Student: The target is a HIT domain-containing protein from Pseudomonadota: MNGFVLDPRLENDSTSIMVTGLCDLRLSRDARWPWLILVPRRAGITEIFELTPLDQVLLAFETELTATALNQITGAAKINIGALGNIVRQLHVHVIARFEGDANWPGPVWGFGRAEPYEDAKRDEFIAKLREALSS

The starting nanobody is: QVQLVESGGGMVQPGGSLRLSCAASGFTFSKALMSWVRRAPGKGPEWVSTISRNGNSKNYADSVKGRFTISRDNAKNTLYLQMNSLKPEDTALYYCAAFHFTLPDPHWGQGTQVTVSS

A model of the two together, with the target as the first chain:
Amino acid sequence: MNGFVLDPRLENDSTSIMVTGLCDLRLSRDARWPWLILVPRRAGITEIFELTPLDQVLLAFETELTATALNQITGAAKINIGALGNIVRQLHVHVIARFEGDANWPGPVWGFGRAEPYEDAKRDEFIAKLREALSS
Amino acid sequence: QVQLVESGGGMVQPGGSLRLSCAASGFTFSKALMSWVRRAPGKGPEWVSTISRNGNSKNYADSVKGRFTISRDNAKNTLYLQMNSLKPEDTALYYCAAFHFTLPDPHWGQGTQVTVSS
Repeated sequence: MNGFVLDPRLENDSTSIMVTGLCDLRLSRDARWPWLILVPRRAGITEIFELTPLDQVLLAFETELTATALNQITGAAKINIGALGNIVRQLHVHVIARFEGDANWPGPVWGFGRAEPYEDAKRDEFIAKLREALSS
Repeated sequence: QVQLVESGGGMVQPGGSLRLSCAASGFTFSKALMSWVRRAPGKGPEWVSTISRNGNSKNYADSVKGRFTISRDNAKNTLYLQMNSLKPEDTALYYCAAFHFTLPDPHWGQGTQVTVSS
């Protein structure tokens, strides 16, 4: 808890949705995919296995709830989940809604093309839907 | 108005068994991740076991694996801990805890005392 600082690159590349029991839950600024990011609020953690056993279970729990809400709101063909940390070492878990024919389908979102920003009103509406679904 | 009420504690000899219950009210039990946590005299909290919302995934601390079984009955809003082959080091106040997605702290009960001694 104390000493947790969000990596500046995660802060720059995403907007806060809410703070969960374990995580800072964020929306990627890249509007090409509905792309959520869970960042466990534990200082100095870079790998899942560095979390306590309870926190590992909590991360799995919050990932499942996030993925379920995202799927329900978007009607995704598939949810992609992953943790890549070669550049941003702070542990974070991506939860991404994918549709057939979306950008780079069937390939992963990482490294593809250029980010496209949300319109502010659409971003805010999406965040509000997510907050409502996850708070109920 | 969230309430968690533990029961089933008591004094038991080493090798004995106890079954703890935790009755829940004031929230949607079936949406909560549920855990047992214990606090031995003079020590901080120690995680014991966690069970998923539907009961299909169960995790245990190494110190209790093979001896303790967590379970839940979502129709009765009740969490259980079956404790077998009890040891003196299991002596502690046992709490049930409910974890919700949007709460930074879990909900706690008052605890039920388990004492394992000759």

Tutor: All the structures and binding effects here are computed, not measured.

Student: How's binding affected by L33V together with P104L?

Tutor: Negatively, by prediction, so the start remains the parent sequence. Numbering sequentially along each chain, the binder's Leu33 in CDR1 rests against Val57, Leu58 and Phe61 on a target helix, while Pro104 in CDR3 grazes the target's Gly21. Valine may be too short to reach the helix, but this design has no reliable modelled pose, and neither edit can be blamed alone.

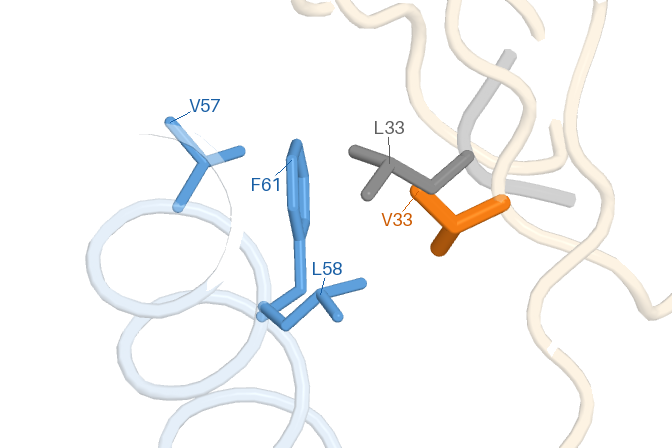
L33V beside target Val57, Leu58 and Phe61, with the old side chain gray, the new one orange and target residues blue. Each close-up shows one of several predicted models, with close polar atoms joined by dashes; a bond that most other predictions lack is treated as absent in the text.

Student: Characterise the effect of L33F on binding to the target.

Tutor: Favourable: predicted binding improves, and L33F enters the parent sequence. Phe33 keeps the target's Leu58 and Phe61 and trades Val57 for Leu65. The larger ring probably suits this hydrophobic helix face. Elsewhere, the binder's Lys31, Trp47 and Thr50 pick up target Ser136, Val57 and Phe61, respectively, while its Arg53 gives up contact with Phe61 and a salt bridge to target Glu64.

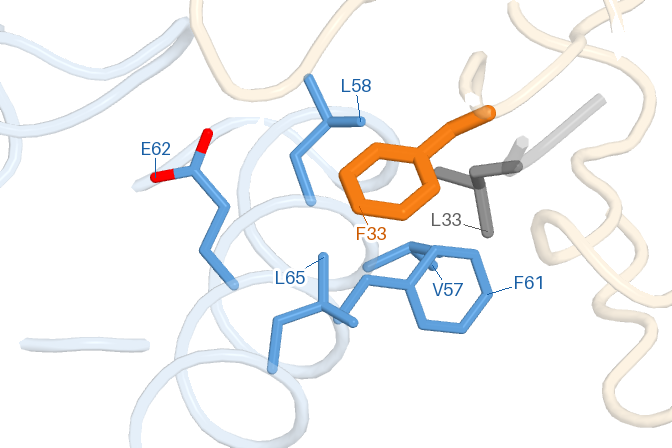
L33F with target Val57, Leu58, Phe61, Glu62 and Leu65.

Student: Does P104D make this nanobody a weaker binder?

Tutor: Yes, it is predicted to be far weaker, and the edit is dropped. Pro104 only brushes the target's Thr20, Gly21 and Arg41, yet with aspartate the binder cannot be placed with confidence. Proline's rigidity may help shape CDR3, or a charge may be unwelcome at this spot.

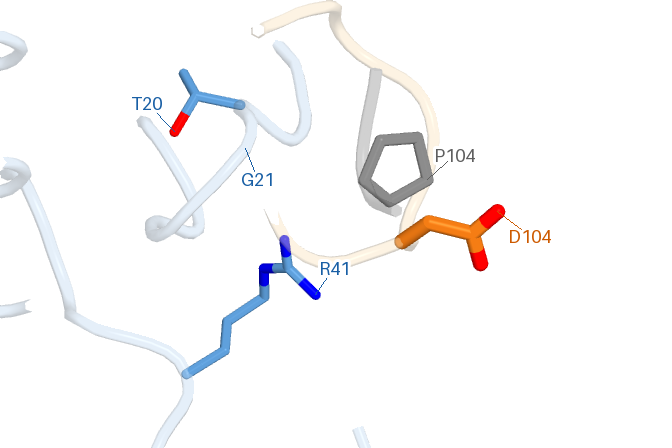
P104D with target Thr20, Gly21 and Arg41.

Student: Would S57Y make the binder better?

Tutor: Probably not; it looks worse, so serine stays. The binder's Ser57, in CDR2, sits against the target's Phe61, whereas tyrosine hardly meets that ring. Two aromatic rings need the right geometry to stack, and this position may lack the room.

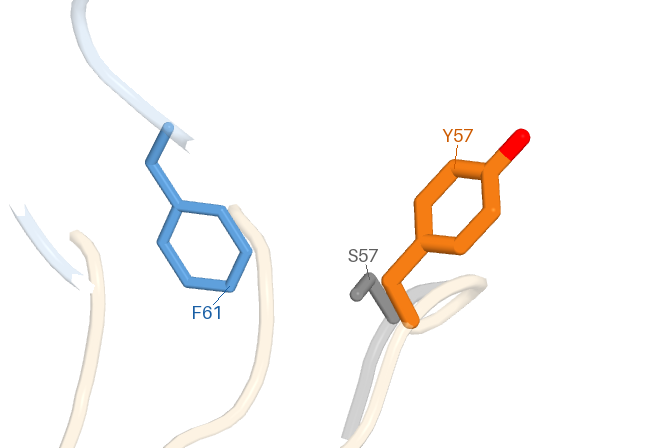
S57Y with target Phe61.

Student: What is the expected binding outcome of F101T?

Tutor: Probably greatly diminished binding, so the parent sequence stands. Phe101 in CDR3 nestles among the target's Met18, Thr20, Glu62, Leu65 and Leu134, and its backbone hydrogen-bonds to that of target Gly21. With threonine, no dependable pose emerges. A small polar side chain presumably cannot fill this largely hydrophobic site.

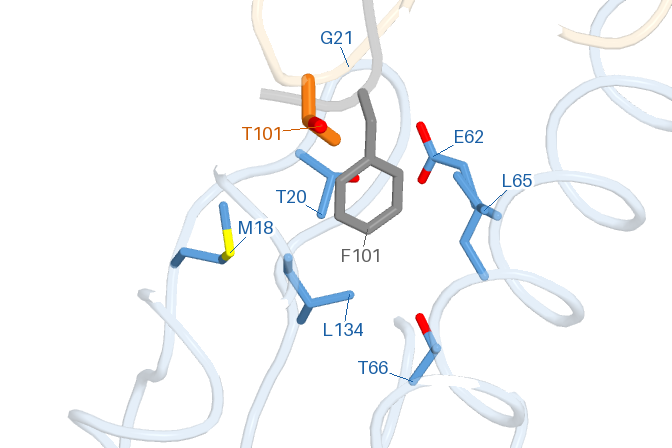
F101T laid onto the parent's pose, with target Met18, Thr20, Gly21, Glu62, Leu65 and Leu134.

Student: How's binding affected by T102K?

Tutor: Very negatively, in the prediction, and threonine is retained. Thr102 in CDR3 touches the target's Met18 and Ser135, while lysine keeps only Ser135. A hydrogen bond from the binder's Lys31 to the backbone of target Ser136 also disappears. A long, charged side chain seems to fit poorly beside the Phe101 site.

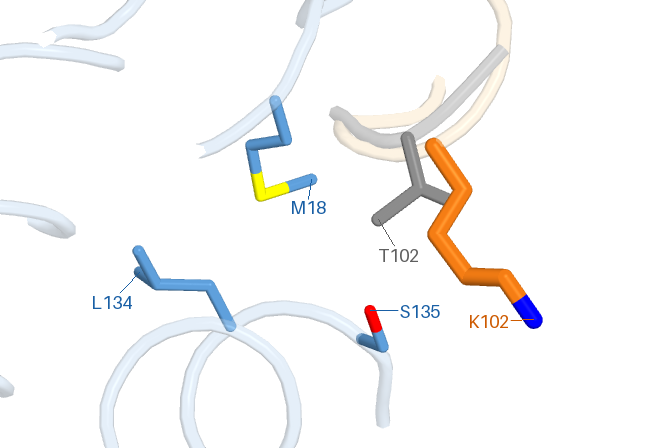
T102K with target Met18, Leu134 and Ser135.

Student: Characterise the effect of S57T on binding.

Tutor: Neutral: predicted binding is essentially unaltered, and the parent sequence keeps serine. Both side chains lie against the target's Phe61. Apparently there is space for an extra methyl group, unlike a tyrosine ring, but little to gain from it.

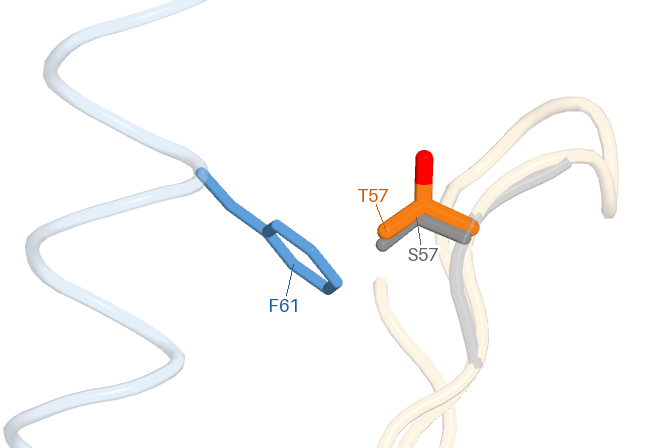
S57T with target Phe61.

Student: Does P104Y make this nanobody a weaker binder?

Tutor: Yes, much weaker by prediction, so it is set aside. Proline's light contacts with target Thr20, Gly21 and Arg41 give way to a complex too uncertain to interpret. Tyrosine may be too bulky here, though the contacts cannot confirm that.

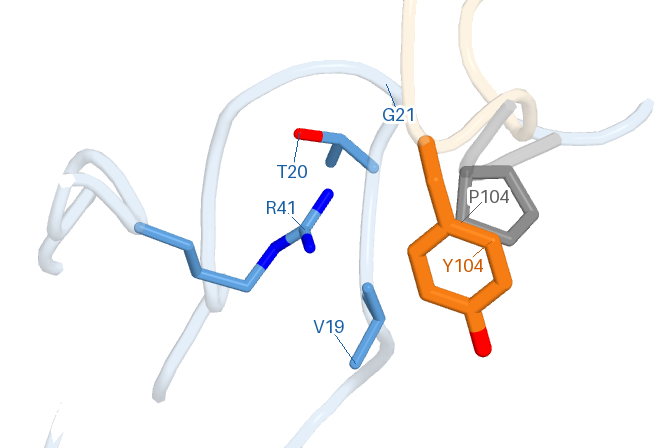
P104Y with target Val19, Thr20, Gly21 and Arg41.

Student: Would L103E make the binder better?

Tutor: Probably, yes, and by a large predicted margin, so L103E joins L33F in the parent sequence. The contacts don't explain it: leucine and glutamate at this CDR3 position both merely skim the target's Thr20 and Gly21. Glutamate might be more comfortable facing water, but no new salt bridge appears.

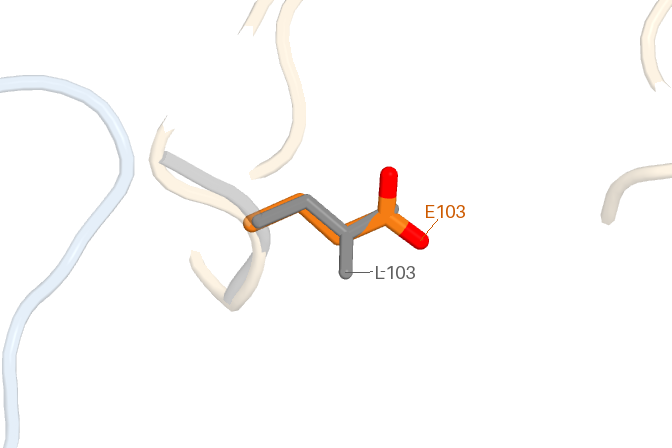
L103E, with no target residue close enough to be drawn.

Student: What is the expected binding outcome of S57T, now that Glu103 is present?

Tutor: Probably unchanged binding, so serine again stays. Threonine meets the target's Phe61 just as serine does, and the change in CDR3 seems to leave the preferences of this CDR2 position as they were.

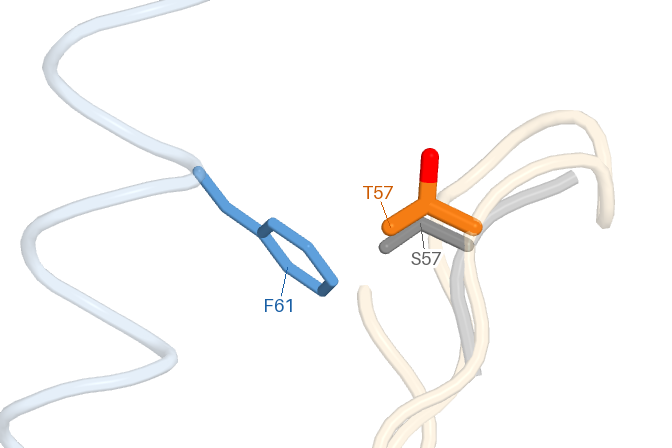
S57T in the Glu103 parent, with target Phe61.

Student: How's binding affected by F33Y together with F99H?

Tutor: Negatively, as modelled, and neither is kept. Tyr33 still touches the target's Phe61 and adds a hydrogen bond to its backbone, but loses Leu58 and Leu65. In CDR3, Phe99 covers target Leu54 and Leu58, whereas histidine holds only Leu58. Both edits bring polar groups to a hydrophobic surface, and the lost packing may outweigh the new bond. Their separate effects are unknown.

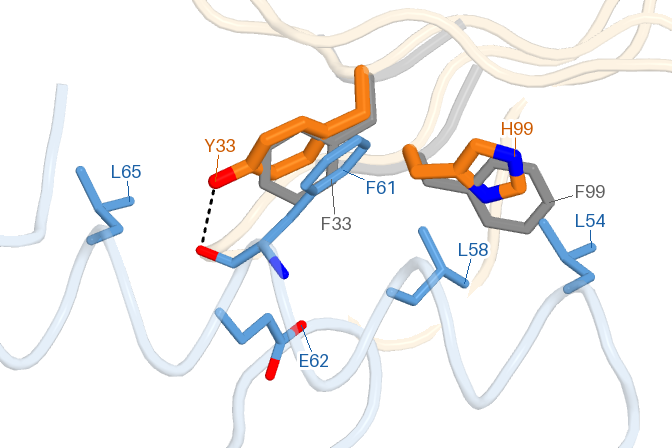
F33Y and F99H with target Leu54, Leu58, Phe61, Glu62 and Leu65.

Student: Characterise the effect of R53L on binding.

Tutor: Unfavourable: predicted binding suffers, so Arg53 remains in CDR2. Arginine and leucine both lean on the target's Leu65, so the contacts offer no clear reason. The salt bridge to target Glu64 is already absent from the parent, although arginine might still supply a longer-range attraction.

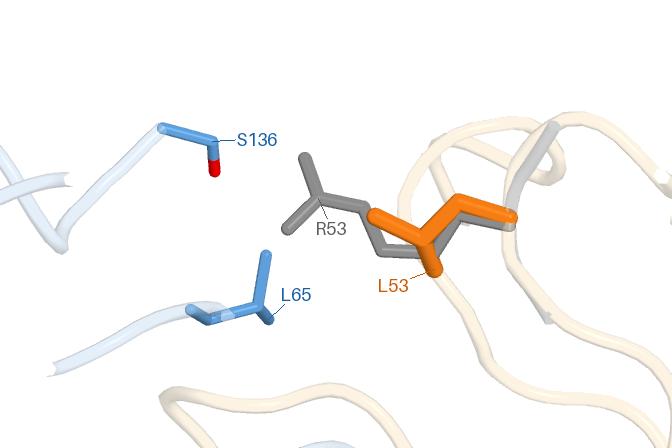
R53L with target Leu65 and Ser136.

Student: Do H100M and P104T together make this nanobody a weaker binder?

Tutor: No, a stronger one is predicted, and both edits enter the parent sequence. Met100 in CDR3 only grazes the target's Gly21, as histidine does. Where Pro104 brushes target Val19, Thr20, Gly21 and Arg41, Thr104 settles against Val19 on a strand. Meanwhile, the binder's Thr102 loses target Met18. So proline is replaceable, and compact, uncharged threonine may fit where aspartate and tyrosine do not, but the gain belongs to the pair.

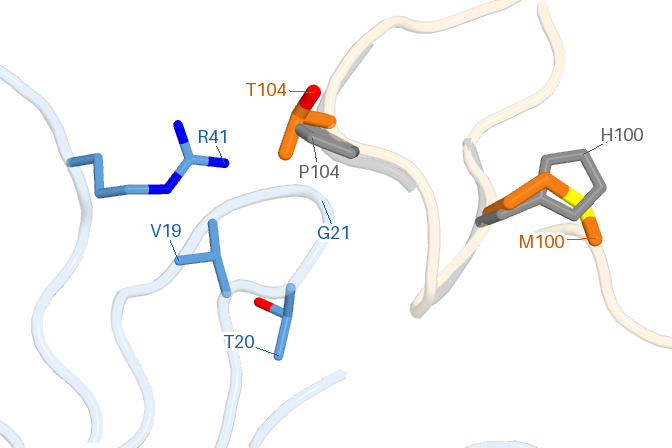
H100M and P104T with target Val19, Thr20, Gly21 and Arg41.

Student: Would M100N make the binder better?

Tutor: Probably not; it looks worse, and methionine stays. Both residues have only marginal contact with the target's Gly21, which leaves the difference unexplained. This position may act through the shape of CDR3.

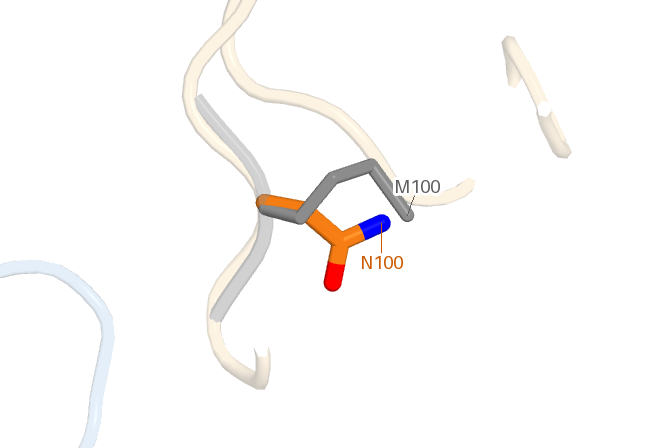
M100N, with no target residue close enough to be drawn.

Student: What is the expected binding outcome of K31H with S35V?

Tutor: Probably much diminished binding, so both CDR1 edits are discarded. His31 touches the target's Ser136 but lacks lysine's hydrogen bond to its backbone. Val35 presses against target Leu54, which serine scarcely reaches. The binder's Phe33 also exchanges target Leu65 for Val57, its Trp47 loses Val57, and its Arg53 gains Phe61 as Ser52 loses it. This suggests a less favourable seating on the helix, which either edit could cause.

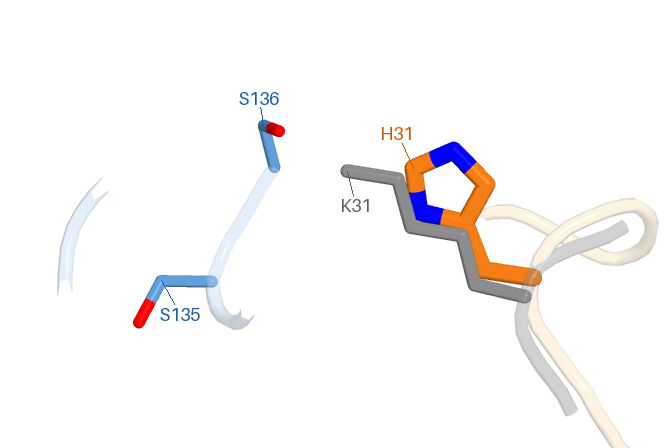
K31H with target Ser135 and Ser136.

Student: Which design comes out best overall?

Tutor: The one carrying L33F, H100M, L103E and P104T. It is predicted to bind far better than the start, with a confidently modelled interface. Its sequence is: QVQLVESGGGMVQPGGSLRLSCAASGFTFSKAFMSWVRRAPGKGPEWVSTISRNGNSKNYADSVKGRFTISRDNAKNTLYLQMNSLKPEDTALYYCAAFMFTETDPHWGQGTQVTVSS

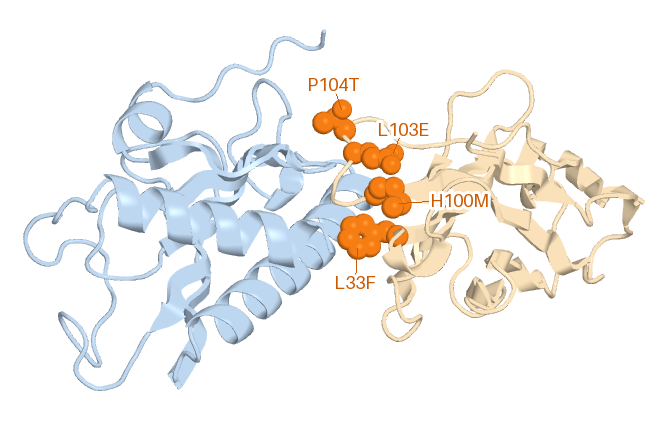
The whole final complex, with the target pale blue, the binder pale orange and side chains that differ from the start as orange spheres.

Student: So what does this target want from a binder?

Tutor: The predictions favour hydrophobic cover for the target helix running from Pro53 through Leu54, Val57, Leu58 and Phe61 to Leu65. The binder's Phe33, Trp47 and Phe99 provide it, supported by Thr50, Ser52, Arg53, Asn59 and a small residue, serine or threonine, at position 57. The binder's Phe101 appears to anchor CDR3, with its ring among target Met18, Leu65 and Leu134 and its backbone bonded to Gly21.

Around that core, they favour a binder with Lys31 bonding to target Ser136, threonine at 102, glutamate over leucine at 103, and Met100 paired with Thr104. Positions that hardly touch the target can therefore matter a great deal.

They disfavour threonine at binder position 101, lysine at 102, aspartate or tyrosine at 104, tyrosine at 57, leucine at 53 and asparagine at 100. They also weigh against making the rings at 33 and 99 more polar together, and against the pairs L33V with P104L and K31H with S35V.